Substitutions in a minibinder against an Activator of Hsp90 ATPase 1 family protein

The binder covers a surface of this Activator of Hsp90 ATPase 1 family protein formed by a strand near the N-terminus, the neighboring sheet and a helix running alongside. All structures and binding effects described here are computed, not measured.

Target sequence: MSAAVMVGITLDVEPEEAFRLFTEEVDVWWQRGPKFRFRPRAHGTMKFEPGEGGRLVEIYDEAKGDLYEVGRILVWEPGHRLVFEWRGPNFREGQVTEVELKFKAVDAGTRITLEHRGWETLPQDHPARHGLSDRAFLTMQGGWWEEQLVAMRGKVGREGR

Starting binder, 86 residues: MEELIEELDVEPDDDDFVLMVDIDGDGEPDLYFTQRDPDEGIVVSIFNGDIDEELWEELLELKTFKEAVEFAKENYPGRYRVVKKQ

Predicted complex (target, then binder):
């Protein structure tokens, strides 16, 4: 049985623009604060380094190379598909999850589907599980992504007026 | 319309309603539809990677909270709840 979170949301832009907003504008919509960012007291800049082999990072001092690497980009297909690895702050060796986004043209714009999978690689007593049952944990993770995607839709879904 | 809505004296908050569905029948919901903004489409979430792809595509086509509730009444009678999110 697969441990995954799947979320669907629609943006009123073309798939290539939805991909650009998700990636190039990530620092605009990725919410701040300790619930969403990777160092509790150091609010950096979120960035996707474009292309397979790039990274999703939060940068705190670019000149010093002071950053948190969220994960490596496995698939980079503008307007179609994005896959990247995800390691949270308390993840240890062998603990990695994957986030996959698919972008599909629909009448109302672009349907984005997000799947965050691989949670079974974390033991039940892992700090990232917050002491929750499997179902409660996945529900919390789904709510976390829902909040982020709704925030993205509200902050970057508007085009020039 | 929904049993829970009809029985609850819920404070008005038209932006934050959640439909929860127990699609596998184990007594715990695993499918969620959320109305966050009345001017835009609902958000669908499922917390199980084994969902039938055809079903997932059908769920993605539901555009309004009312459509989602009608879907649940028709396909999952007695296995869904509608709640106000605080």
């Amino acid at each position: 049985m697969s441990a995954a979170v799947m979320v669907g949301i629609t943006l009123d832009v073309e798939p290539e623009e939805a991909f650009r907003l998700f990636t190039e504008e990530v620092d605009v919509w990725w919410q701040r604060g300790p619930k969403f960012r990777f160092r509790p007291r150091a609010h950096g800049t979120m960035k996707f380094e474009p292309g397979e082999g790039g990274r999703l990072v939060e940068i705190y001092d670019e000149a010093k190379g002071d950053l948190y690497e969220v994960g490596r980009i496995l698939v980079w297909e503008p307007g179609h598909r994005l896959v990247f690895e995800w390691r949270g702050p308390n993840f240890r060796e062998g603990q990695v999850t994957e986030v996959e986004l698919k972008f599909k043209a629909v009448d109302a714009g672009t349907r984005i589907t997000l799947e965050h999978r691989g949670w079974e690689t974390l033991p039940q007593d892992h700090p990232a599980r917050h002491g929750l049952s499997d179902r409660a944990f996945l529900t919390m993770q789904g709510g976390w992504w829902e909040e982020q995607l709704v925030a993205m839709r509200g902050k970057v879904g508007r085009e020039g007026r | 319309m929904e049993e829970l809505i009809e029985e609850l004296d819920v404070e008005p908050d038209d932006d934050d309603f959640v439909l929860m569905v127990d699609i596998d029948g184990d007594g715990e919901p695993d499918l969620y539809f959320t109305q966050r903004d009345p001017d835009e489409g609902i958000v669908v979430s499922i917390f199980n990677g084994d969902i039938d792809e055809e079903l997932w595509e059908e769920l993605l086509e539901l555009k309004t909270f009312k459509e989602a509730v009608e879907f649940a009444k028709e396909n999952y009678p007695g296995r869904y709840r509608v709640v106000k999110k605080q």

At the start, the binder's fourth strand pairs with the target's backbone at Met6 and Gly8, while its loops reach along the target helix from Arg135 to Arg153. Each variant carries substitutions in the binder and is compared with the parent sequence, the best design up to that point.

Variant 1. Problem: What is the expected binding outcome of R36Y? Solution: Probably improved binding. In this binder loop, arginine forms a salt bridge with target Glu146 and rests against Val150. Tyrosine hydrogen-bonds to Glu146 and keeps the Val150 contact, so a ring with a polar tip may suit this mixed surface better. Binder Ser45 also replaces Thr34 as a hydrogen-bond partner of Glu146. R36Y enters the parent sequence.

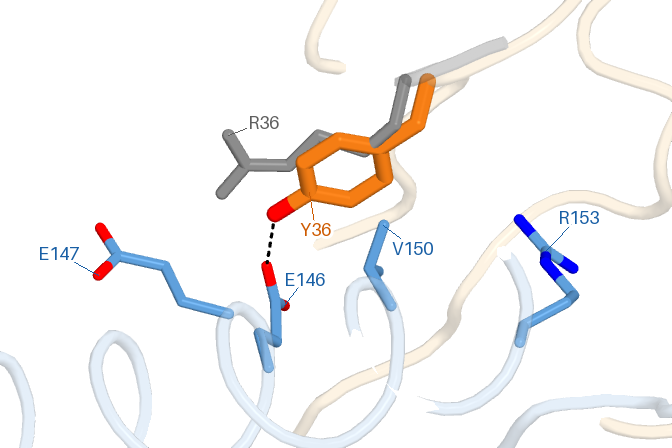
R36Y near target Glu146, Val150 and Arg153, with the old side chain gray, the new one orange and target residues blue. Here and below, any dashes link polar atoms that lie close in one sampled model; a bond that most other predictions lack is treated as absent in the text.

Variant 2. Problem: Will E28D let the binder engage the target more strongly? Solution: No, it is predicted to bind about as strongly. The loop glutamate makes a salt bridge and a backbone hydrogen bond with target Arg135. The shorter aspartate loses both but still lies against the arginine, suggesting that neither bond is essential. The parent sequence stays.

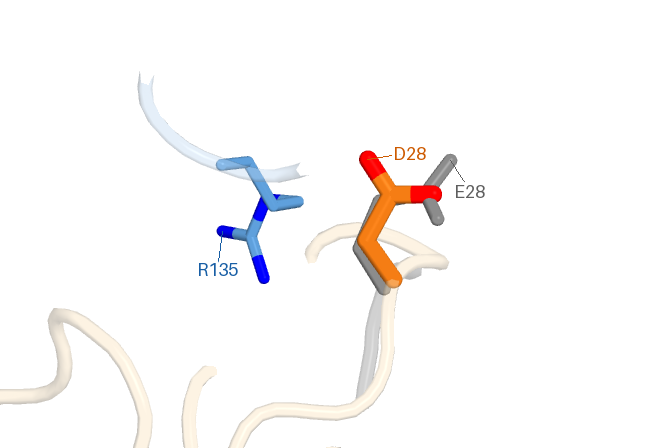
E28D beside target Arg135.

Variant 3. Problem: Say whether F47Y, D50L and L60Y together hurt or help binding. Solution: They hurt badly in the prediction. Loop residue 47 keeps target Leu138, Thr139 and Gly142 and adds Val5, but brings a hydroxyl into largely nonpolar surroundings. Leu50 loses a faint contact with target Ser2, and helix residue Tyr60 keeps target Arg111 but loses Thr113. The binder's salt bridges from Glu28 and Glu61 also break. No single substitution can be blamed, and none is kept.

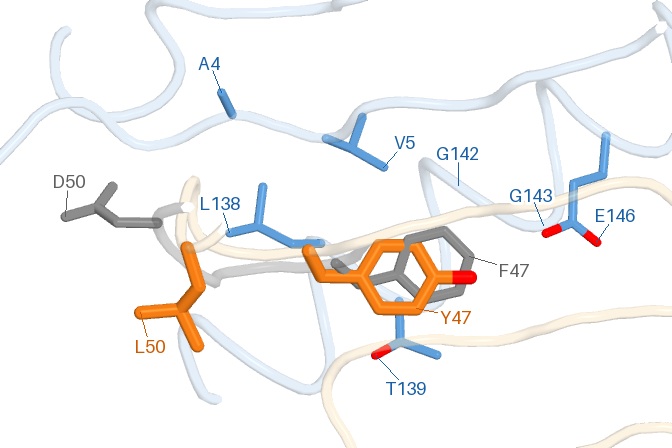
F47Y and D50L, with target Val5, Leu138, Thr139 and Gly142.

Variant 4. Problem: What is the expected binding outcome of D50S? Solution: Probably unchanged binding. Aspartate and serine both only graze target Ser2 from this loop, so the charge seems to contribute little. The parent sequence keeps Asp50.

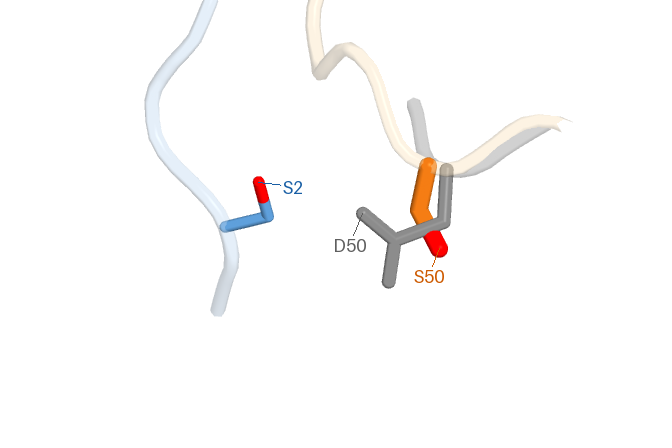
D50S near target Ser2.

Variant 5. Problem: Will E28R, I51V and E61Y let the binder engage the target more strongly? Solution: No, predicted binding is far weaker. Arg28 sets a positive charge beside target Arg135, and Tyr61, in the binder's helix, gives up the salt bridge to target Arg111. Loop residue 51 skims target Met6 either way. Repulsion and the lost bridge are both plausible causes, but are not separated here. All three are dropped.

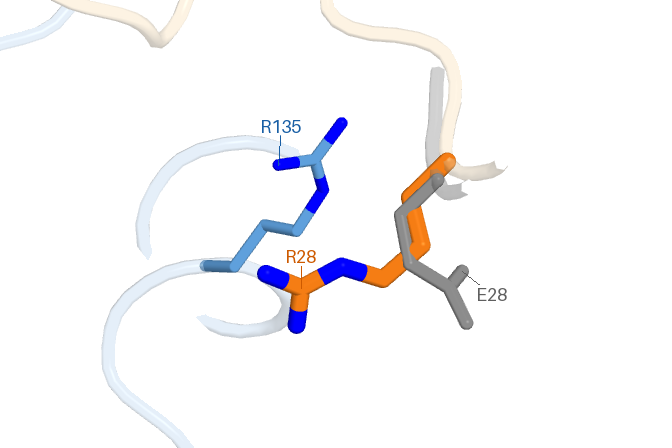
E28R beside target Arg135.

Variant 6. Problem: Say whether E28Y hurts or helps binding. Solution: Neither, according to the model. Like aspartate, tyrosine stays against target Arg135 without the salt bridge or backbone hydrogen bond. The position apparently does not need a negative charge. The parent sequence is unchanged.

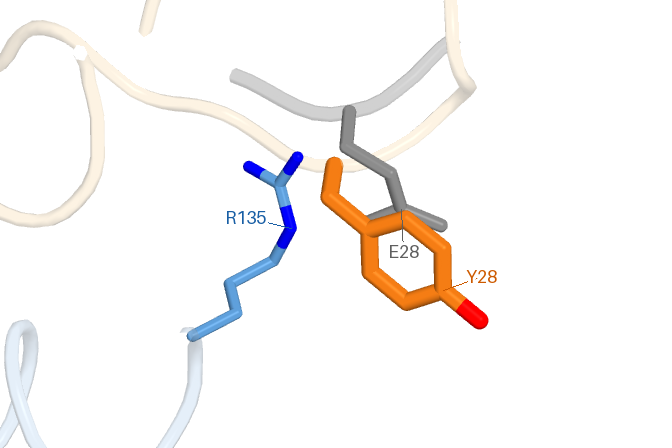
E28Y beside target Arg135.

Variant 7. Problem: What is the expected binding outcome of E61I? Solution: Probably greatly diminished binding. Isoleucine cannot replace the salt bridge from the binder's helix to target Arg111, and the model no longer places the binder reliably. New contacts therefore cannot be read, but this lone substitution suggests that the acid matters. Glu61 stays.

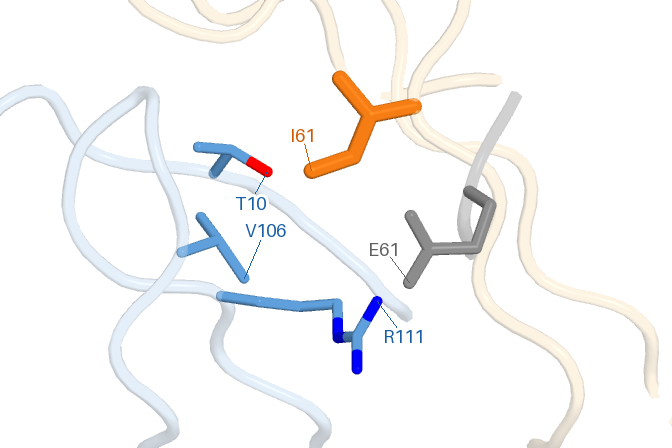
E61I, with the variant laid onto the earlier design's pose, near target Thr10, Val106 and Arg111.

Variant 8. Problem: Will E40L let the binder engage the target more strongly? Solution: No, it is expected to bind much less strongly. The loop glutamate lies against target Arg153. Leucine keeps that contact and adds target Asp12, but binder Tyr36 loses its hydrogen bond to Glu146 and its contact with Val150. A nonpolar side chain may fit poorly among these charges and unsettle the loop. It is not kept.

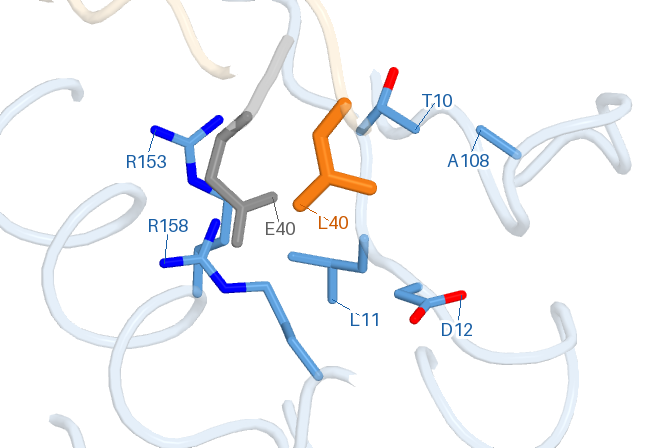
E40L near target Asp12, Arg153 and Arg158.

Variant 9. Problem: Say whether E40L, E53Q and W56L together hurt or help binding. Solution: They hurt, with a large predicted loss. Leu40 still touches target Arg153, and binder Tyr36 again loses its hydrogen bond. In the binder's helix, Gln53 just reaches target Lys102, while Leu56 retains target Met6 and Thr113 but not the tryptophan's contacts with Val7 and Gly8. Since E40L is very costly alone, the effect of the other two is unknown. The parent sequence stays.

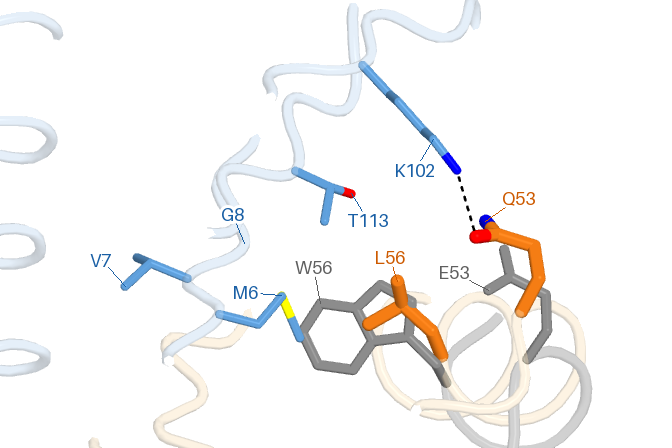
W56L and E53Q, with target Met6, Val7, Gly8, Lys102 and Thr113.

Variant 10. Problem: What is the expected binding outcome of T34E, E40R and D50K? Solution: Probably greatly diminished binding. No trustworthy arrangement of the complex emerges. Judging from the parent sequence, Glu34 in the third strand would sit near target Glu146, and Arg40 near target Arg153, so either could be repelled. Lys50 replaces a peripheral loop residue. The cause remains uncertain, and none is carried forward.

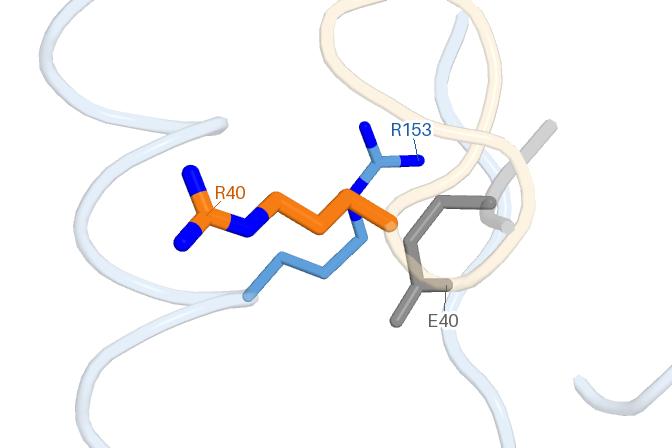
E40R, with the variant laid onto the earlier design's pose, beside target Arg153.

Variant 11. Problem: Will D30N, G41P and E61D let the binder engage the target more strongly? Solution: Yes, more strongly in the prediction. Pro41 preserves the glycine's backbone hydrogen bond to target Arg153, adds contact with Thr10 and may stiffen its loop. Asp61 maintains the salt bridge to target Arg111, while Asn30, in the third strand, loses a marginal contact with Arg135. Binder Glu57 gains a bridge to target Lys104. The credit cannot be divided from this variant alone, and all three enter the parent sequence.

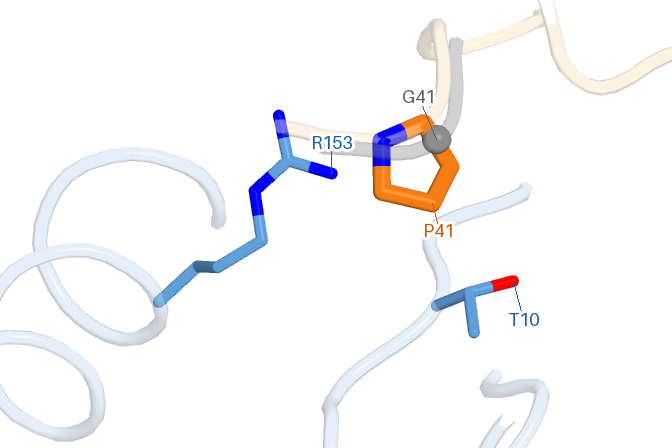
G41P with target Thr10 and Arg153.

Variant 12. Problem: Say whether G49P hurts or helps binding. Solution: It hurts severely in the model. Neither residue makes steady contact with the target from this loop, yet the binder shifts position. Binder Pro41 loses target Thr10, Ser45 loses its hydrogen bond to Glu146, and Phe47 loses Val5. The loop may need a backbone shape that glycine allows and proline forbids. Gly49 stays.

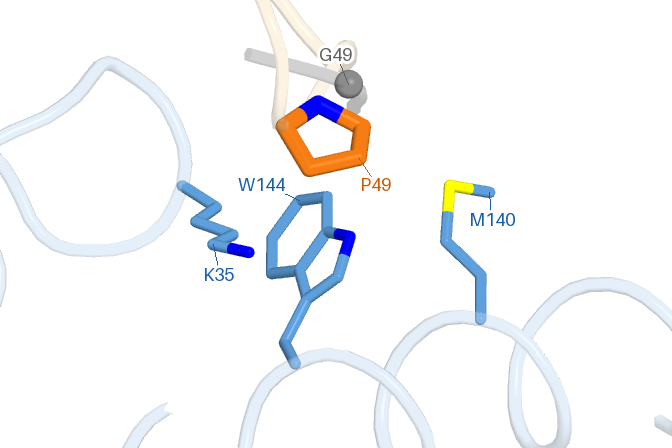
G49P, with the old binder laid onto the new pose and target Lys35, Met140 and Trp144 drawn.

Variant 13. Problem: What is the expected binding outcome of E40N, P41E and V43A? Solution: Probably much weaker binding. Asn40 leaves target Arg153, and Glu41 forms a salt bridge with it but loses the backbone hydrogen bond and the Thr10 contact. In the fourth strand, Ala43 keeps target Glu146 but no longer reaches Ile9. The binder also moves. The new bridge apparently cannot offset these combined losses, and the parent sequence stays.

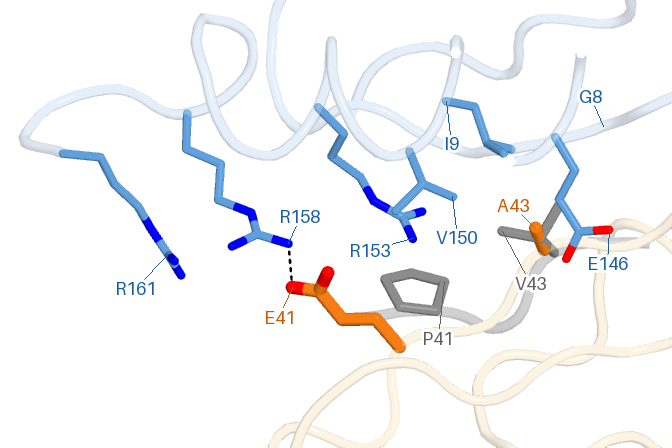
V43A and P41E, with target Ile9, Glu146 and Arg153.

Variant 14. Problem: Will Y36S, P41A and F47Y let the binder engage the target more strongly? Solution: No, far less strongly, as computed. Ser36 loses target Glu146 and Val150, while Ala41 keeps the backbone hydrogen bond to Arg153 but loses Thr10. Tyr47 touches the same target residues as phenylalanine. Smaller side chains at 36 and 41 could explain the decline, though a cost from the added hydroxyl cannot be excluded. None is kept.

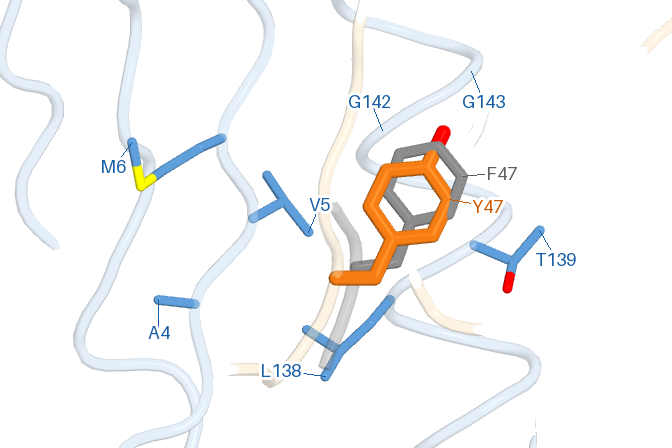
F47Y with target Val5, Leu138, Thr139 and Gly142.

Variant 15. Problem: Say whether I46R hurts or helps binding. Solution: It is predicted to hurt. Arginine preserves the fourth strand's backbone pairing with target Met6 but loses the isoleucine's snug contact with that residue. Binder Phe47 also loses target Leu138. Backbone pairing seems to work better here with a nonpolar side chain against the methionine. Ile46 stays.

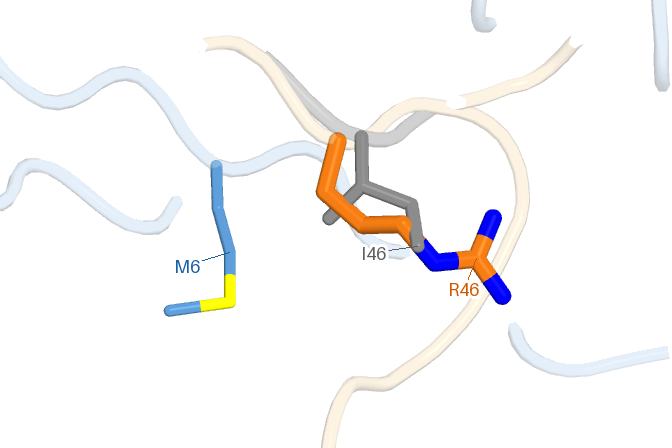
I46R beside target Met6.

Variant 16. Problem: What is the expected binding outcome of D61E? Solution: Probably unchanged binding. Either acid forms the salt bridge to target Arg111, although binder Glu57 loses its bridge to Lys104. Charge seems to matter more than length, and this reversal suggests that the gain in variant 11 comes mainly from G41P, D30N or both. Asp61 stays.

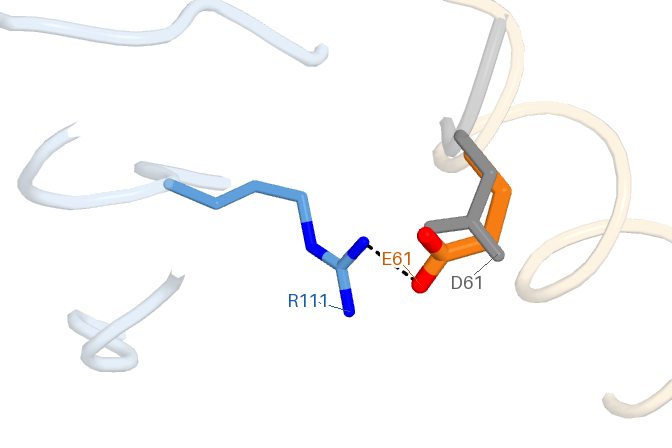
D61E beside target Arg111.

Variant 17. Problem: Will Y32R let the binder engage the target more strongly? Solution: No, modelled binding is about the same. From the third strand, tyrosine only brushes target Thr139. Arginine also reaches Gly143 and Glu146, but lightly and without a salt bridge, which may explain the lack of effect. The parent sequence keeps Tyr32.

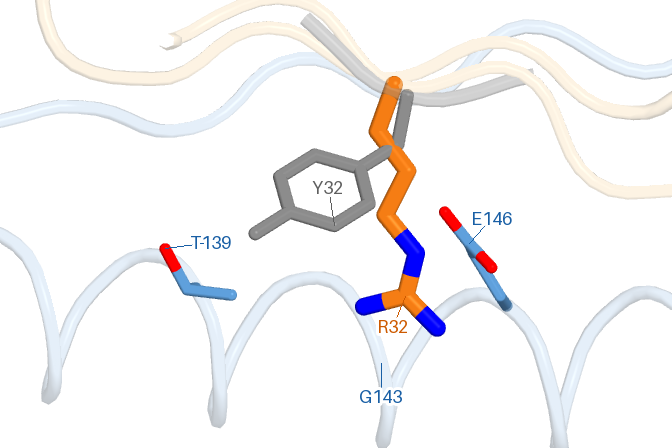
Y32R near target Thr139, Gly143 and Glu146.

The best design overall is variant 11, which differs from the start by D30N, R36Y, G41P and E61D. It is predicted to bind far better than the starting binder, and its interface is modelled with confidence.

Final sequence: MEELIEELDVEPDDDDFVLMVDIDGDGEPNLYFTQYDPDEPIVVSIFNGDIDEELWEELLDLKTFKEAVEFAKENYPGRYRVVKKQ

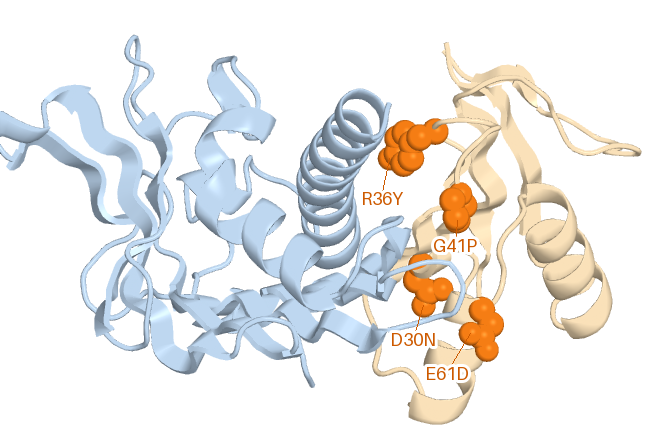
The final complex, with the target pale blue, the binder pale orange and side chains that differ from the start as orange spheres.

The predictions favor a binder that pairs Val44 and Ile46 with the target's backbone at Gly8 and Met6 and surrounds that pairing with nonpolar side chains. Ile46 and Trp56 cover target Met6, Val43 meets Ile9, and Phe47 sits among Val5, Leu138, Thr139 and Gly142. Of these, only position 46 is tested alone.

Along the target helix, the predictions favor tyrosine at binder position 36, spanning Glu146 and Val150, and glutamate at 40, beside Arg153. Proline at 41 belongs to the best design, though its own contribution is not isolated. Position 61 needs an acid, of either length, facing target Arg111. Binder positions 28, 32 and 50 tolerate the single substitutions tried.

The predictions argue against leucine at 40, isoleucine at 61, arginine at 46 and proline at 49. Less certainly, because the evidence comes from combined substitutions, they also disfavor placing like charges beside target Arg135, Glu146 or Arg153, shrinking the side chains that contact the target, and tyrosine at 47.